A protein surface that mixes acidic and basic side chains with glycine-rich stretches poses an awkward chemical problem. A partner must accommodate both kinds of charge, pay for displacing the water around them, and find a hold where there is little but backbone. The target here, a polyketide cyclase, presents such a surface to a helical minibinder of 93 residues. Every structure and binding outcome described below is predicted rather than measured.

The target sequence is: MANILHRVGIKTSPESVYRALSTREGLAAWWTTKTRGESAVGGRLKFRFCDTGGAEIGGFDMKVLDLTPARKVLWQVVDGPEEWIGTSISFELKQEGDYTVVLFKHMGWKEPVEFMYHCSTKWAVFLLSLKSLLETGHGSPSPHDVKIDNWN

The starting binder is: SDDDLDAYEDMTPEEVERSYRYSKRIFRDFLRKNPGAKSYRELYRAMSDREKQAAWSFKKLYRYRYRKGFPRSEDEAEDRRLERTAEEILANR

Structure prediction before any mutation:
């Protein structure tokens, strides 16, 4: 079993980071413009990813397990790529000086397959999108995200 | 257990149809390259990541189009068979 782990520091309040992670509007501004569903404990969030021509290329659905204001967001993947189903995604926030530090985890991968390497880099890209959104007002959600390799 | 209907509510009809045609073409082309009596698990293992995502999206979009009353395709029986095949492959992954 393997986990994807990242640390990013964002020069904003923990409340602002939490709002960007816990609302559909926030998620749509840094991760994917095609964000639907309900960001509430027990709710289901639905994410779809499109190419620049507007054609869907993939997606996944999350069950929201924990929303602790300014401290934690936790999801479980319930639909999407086989490797993602049953894994968990968490964002834990702590303030360190002028930074809110986001400790990111995508936990419970059965094994470290090449798709996991790709997803680790994409998570880093999207976490930098989150940082840019909150520090400058401009994120880079799908379909405007940085493409990292021949898989996207 | 929520349906996937709200997942596509922000897509225009044109985006839905483009997504449907794209995912259907990729999945159908895969099946045409892999004819015969392969098990659903064997078919899943033969799929590229792009083809797996296309099967997943095609199944979702077929259901959305049906429930929202989109125009039937020229060969609706084929589309229904393709959707059932995608569902079986994904259920056996």
């Amino acid at each position: 079993m393997a986990n994807i782990l990242h640390r990013v520091g964002i020069k904003t309040s923990p409340e602002s980071v939490y709002r960007a992670l816990s609302t559909r509007e926030g998620l749509a501004a840094w991760w994917t413009t095609k964000t639907r569903g309900e960001s509430a404990v027990g709710g289901r969030l639905k994410f779809r990813f499109c190419d620049t021509g507007g054609a869907e290329i993939g997606g996944f659905d999350m069950k929201v397990l924990d929303l602790t204001p300014a401290r934690k967001v936790l999801w479980q993947v319930v639909d999407g790529p086989e490797e993602w189903i049953g894994t968990s995604i968490s964002f834990e926030l702590k303030q360190e000086g002028d930074y809110t530090v986001v400790l990111f985890k995508h936990m419970g991968w059965k094994e470290p397959v090449e798709f996991m390497y790709h997803c680790s880099t994409k998570w880093a890209v999207f976490l930098l999108s989150l940082k840019s959104l909150l520090e400058t007002g401009h994120g880079s959600p799908s379909p405007h995200d940085v493409k990292i390799d021949n898989w996207n | 257990s929520d349906d996937d209907l709200d997942a596509y509510e922000d897509m225009t009809p044109e985006e839905v149809e483009r997504s449907y045609r794209y995912s259907k073409r990729i999945f159908r082309d895969f099946l045409r390259k892999n004819p015969g009596a392969k098990s659903y698990r064997e078919l899943y293992r033969a799929m590229s990541d792009r083809e797996k995502q296309a099967a997943w999206s095609f199944k979702k979009l077929y259901r959305y189009r049906y429930r929202k009353g989109f125009p039937r395709s020229e060969d609706e029986a084929e589309d229904r068979r393709l959707e059932r095949t995608a569902e079986e492959i994904l259920a056996n992954r």

Each round applies mutations to the baseline, the best binder so far, which is initially the starting design.

In the first round, D10A+Q53N+S57D is strongly disfavored by the calculation. In the baseline, the binder's loop residue D10 forms a salt bridge with target R36, while on helix 4 Q53 grazes target I57 and G58, and S57 hydrogen-bonds to target E56. The variant cannot be placed reliably on the target. Losing the salt bridge and putting a carboxylate beside E56 are plausible causes, but their effects cannot be separated.

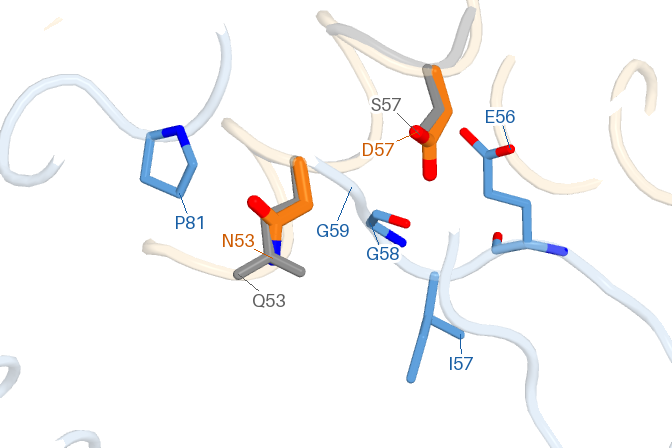
Q53N and S57D, with the variant laid onto the baseline pose, showing old side chains in gray, new ones in orange, and target E56, I57, G58, G59 and P81 in blue. Dashes in these pictures mark polar contacts in a single prediction; the text follows the consensus of the predictions, so the two can differ.

The second round, W56F, is computed to be highly unfavorable. From helix 4, the binder's tryptophan lies against target R48, G59, F60, D79 and G80 and hydrogen-bonds to D79. With phenylalanine, no dependable binding mode emerges. Glycines leave backbone exposed for a broad ring to cover, so the indole probably supplies both an area and an NH donor that the smaller ring lacks.

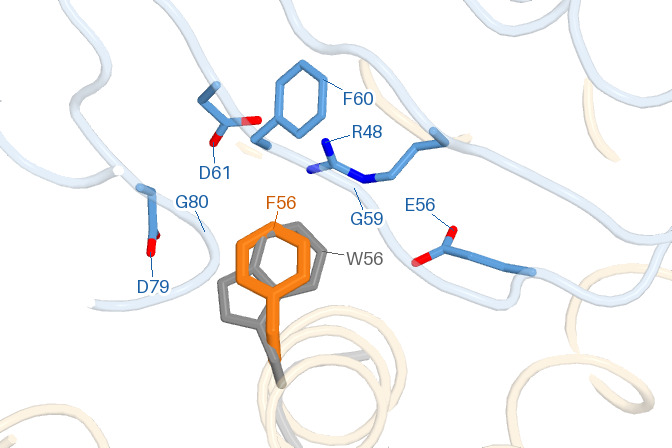
W56F among target R48, G59, F60, D79 and G80.

R18M+W56N+S57T, in round three, is also heavily disfavored. Besides the indole, it replaces R18 of helix 2, which hydrogen-bonds to the backbone of target G53, and adds a branch to the serine facing target E56. The variant's placement is again uncertain. Given the previous round, losing the tryptophan may be explanation enough.

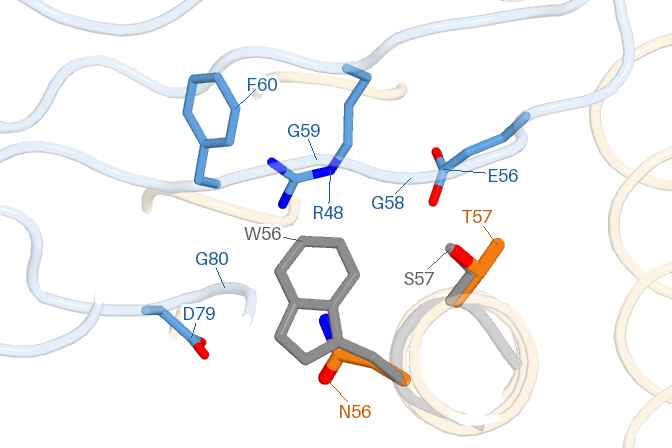
W56N and S57T, laid onto the baseline pose, with target R48, E56, G59, F60 and D79.

Round four introduces D49Y+Q53M on helix 4 and is favored by the calculation. Binder D49 sits near the like charge of target E83, whereas Y49 rests against target P81, F115 and W151. M53 replaces the glutamine's glancing contact with packing against target G58, G59 and P81. Binder R50 also reaches target W151 and binder K52 pairs with target E83, although binder Y44 loses its hydrogen bond to target E82. Relief of repulsion and burial of nonpolar surface may both contribute, and the pair enters the baseline together.

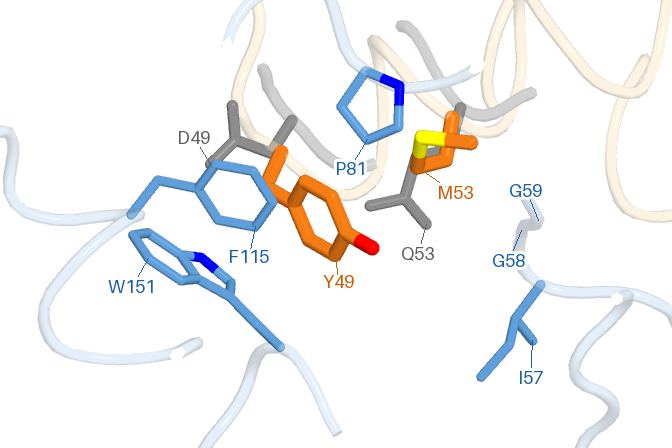
D49Y and Q53M beside target G58, G59, P81, F115 and W151.

In round five, R18I+M53Y is computed to be very unfavorable. I18 still touches target A55 but cannot make the arginine's hydrogen bond to target G53. Y53 lies along target I57, G58 and G59, giving up the methionine's contact with P81, and the salt bridge from binder D10 to target R36 disappears. A rigid ring may fit here less well than a flexible thioether, though position 18 could equally be responsible.

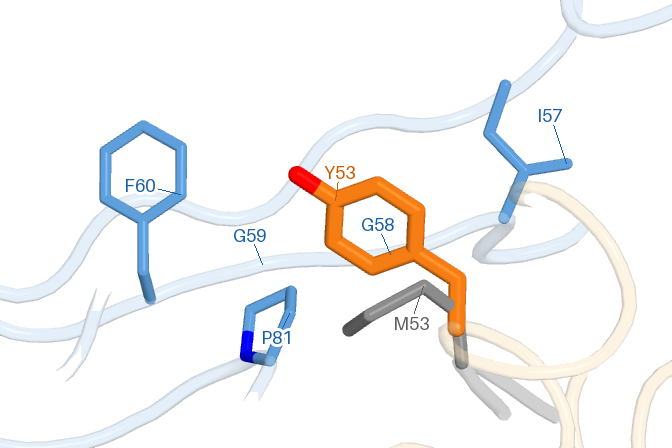
M53Y with target I57, G58, G59, F60 and P81.

M11Y, the sixth round, is computed to be favorable. In the loop after helix 1, the methionine only brushes target K34 and G54. The tyrosine settles against target K34, R48 and C50 and hydrogen-bonds to target E56. A phenol seems suited to this spot because its ring can lie on long basic side chains while its hydroxyl meets a carboxylate. Binder D6, E15 and S19 also gain contacts, while the salt bridge from binder D10 to target R36 is lost. Y11 is carried forward.

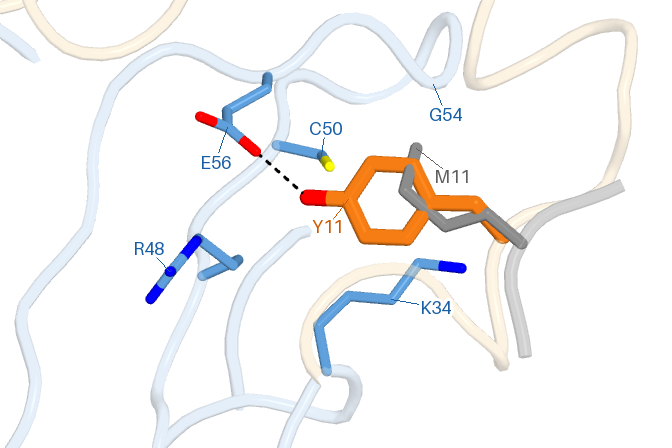
M11Y near target K34, R48, C50, G54 and E56.

Round seven, R93P, is neutral in the calculation. In the current baseline the binder's terminal arginine simply leans on target E82, and proline does the same. Some packing elsewhere lapses without evident cost, and the baseline stands.

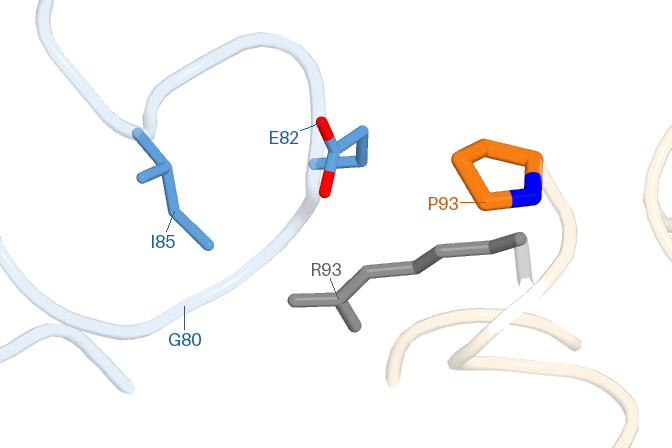
R93P next to target G80, E82 and I85.

The eighth round combines Y44F+S57L+K60D and is sharply disfavored. In the baseline, Y44 of helix 3 contacts target E82, binder S57 hydrogen-bonds to target E56, and binder K60 forms a salt bridge with target D79. The variant yields no trustworthy pose. Leucine cannot replace the serine's hydrogen bond, and aspartate would turn attraction to D79 into repulsion, but no single mutation can be blamed.

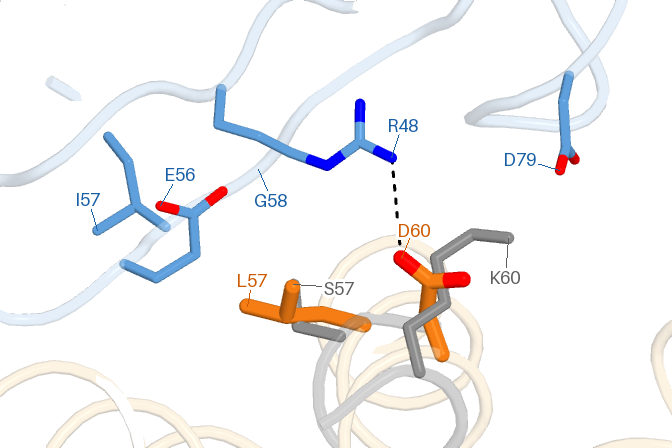
S57L and K60D with target R48, E56, I57, G58 and D79.

D10E+E15T+Y44N leaves the prediction essentially unchanged in round nine and is not adopted. Binder E10 forms a salt bridge with target R36, but T15 on helix 2 gives up the one with target K34. Binder N44 trades packing against target E82 for a hydrogen bond, and binder Y11 loses some packing. The gains and losses appear to cancel.

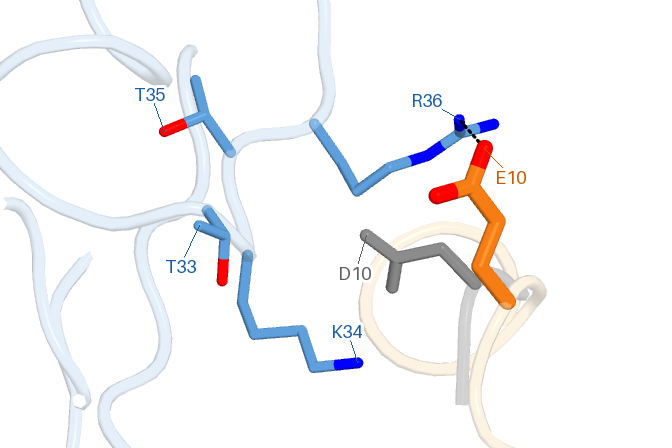
D10E alongside target T33, K34, T35 and R36.

In round ten, R93A is neither favored nor disfavored, so the arginine stays. Alanine keeps the contact with target E82, as proline does. That three such different residues fare alike suggests that this terminal side chain contributes little.

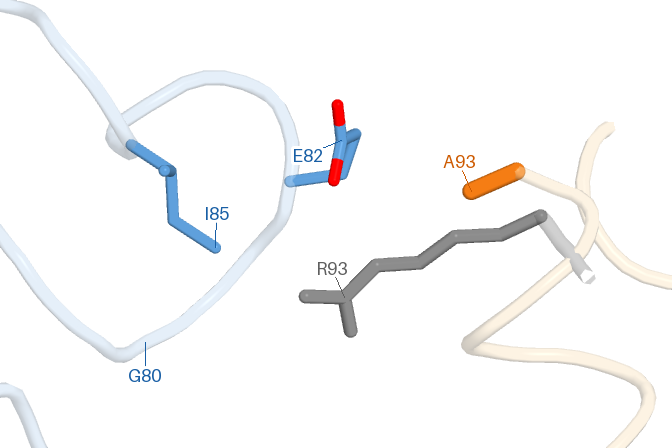
R93A next to target G80, E82 and I85.

Round eleven, Y8F+Y49W+L61F, is disfavored by the calculation. Y8 on helix 1 both touches and hydrogen-bonds to target R48 and E56, whereas F8 makes no persistent contact. On helix 4, W49 retains the tyrosine's partners, and F61 meets target E56 as binder S57 loses its packing there. The missing hydroxyl at position 8 is the likeliest cause, although it is not tested alone.

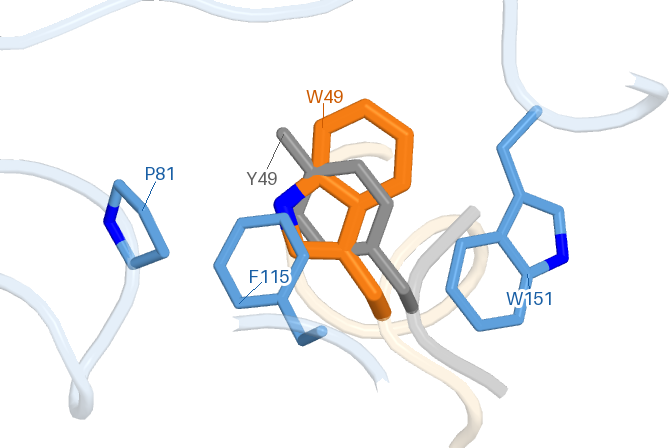
Y49W against target P81, F115 and W151.

R50L makes no appreciable computed difference in round twelve and is set aside. Arginine and leucine both reach from helix 4 to target W151, which suggests that this contact relies on the aliphatic part of the side chain more than on charge.

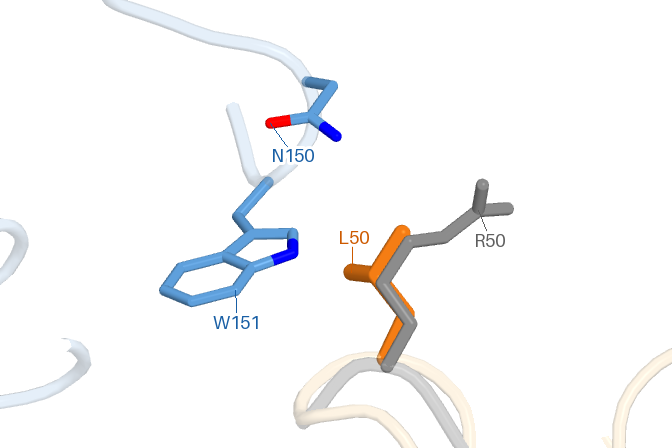
R50L beside target N150 and W151.

The thirteenth round, A7T, is likewise computed to be neutral. This helix 1 residue switches its contact from target K46 to R48. Binder Y8 loses its hold on R48, while binder D10 regains its salt bridge with target R36. The threonine seems merely to redistribute contacts, and A7 remains.

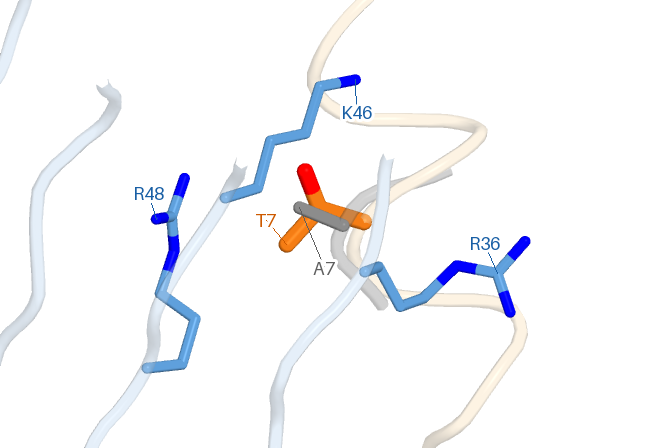
A7T with target R36, K46 and R48.

In round fourteen, the calculation favors D6E+Y22R+R50Q. On helix 1, E6 preserves the aspartate's interactions, including the salt bridge with target K46. R22 on helix 2 keeps the tyrosine's packing against target A55 and I57 and adds a hydrogen bond to the backbone of target E56. Binder Q50 similarly stays on target W151 while bonding to the backbone of target N150, and binder D3 gains a salt bridge with target K46. Adding polar bonds while retaining packing is a reasonable explanation, but the credit belongs to the set, which becomes the baseline.

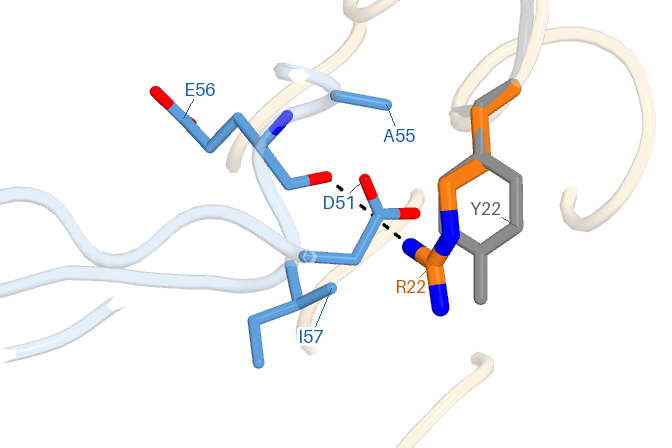
Y22R near target D51, A55, E56 and I57.

Round fifteen applies S19N+R22I to helix 2 and is computed to be unfavorable. N19 keeps the serine's contacts and adds a hydrogen bond to the backbone of target G54. I22, however, loses target I57 and the E56 backbone bond and scarcely reaches A55, while binder E6 and D10 lose backbone hydrogen bonds. The short, branched isoleucine probably costs more than the asparagine returns.

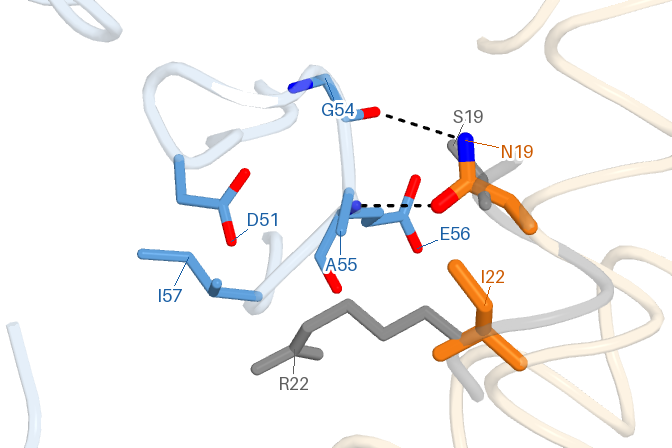
S19N and R22I with target G54, A55, E56 and I57.

The best design overall is therefore that of round fourteen, carrying D6E+M11Y+Y22R+D49Y+R50Q+Q53M. The calculation strongly favors it over the start, and its interface is predicted with confidence.

Its sequence is: SDDDLEAYEDYTPEEVERSYRRSKRIFRDFLRKNPGAKSYRELYRAMSYQEKMAAWSFKKLYRYRYRKGFPRSEDEAEDRRLERTAEEILANR

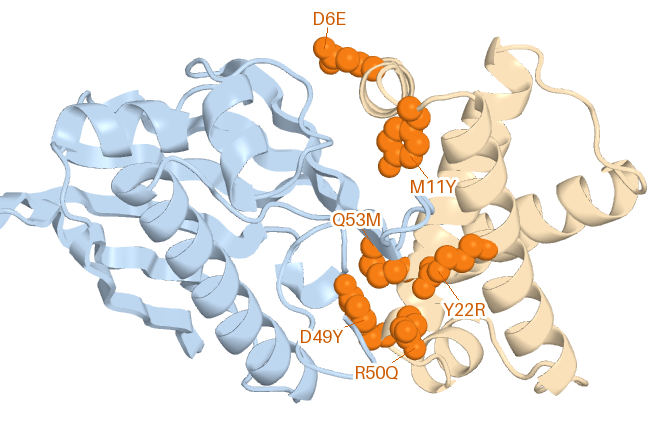
The final complex, with the target in pale blue, the binder in pale orange, and side chains that differ from the start as orange spheres.

The predictions favor a binder anchored by aromatic side chains that also form hydrogen bonds. The clearest evidence is for W56, which covers target G59 and G80 and bonds to D79, and for Y11, which lies against target K34 and R48 and bonds to E56. Binder Y8 probably plays a similar part. Combined mutations support an aromatic residue at binder position 49 facing target F115 and W151, a flexible nonpolar one at 53 beside target P81, and long polar side chains at 18, 22 and 50 that reach the target's backbone. They are also consistent with keeping a small hydroxyl at 57 and a positive charge at 60, whereas position 93 tolerates varied residues. The changes to avoid are shrinking W56 and, less certainly, placing acids next to target E56, D79 or E83, or replacing the hydrogen-bond donors at 8, 18, 22 and 57 with purely nonpolar groups.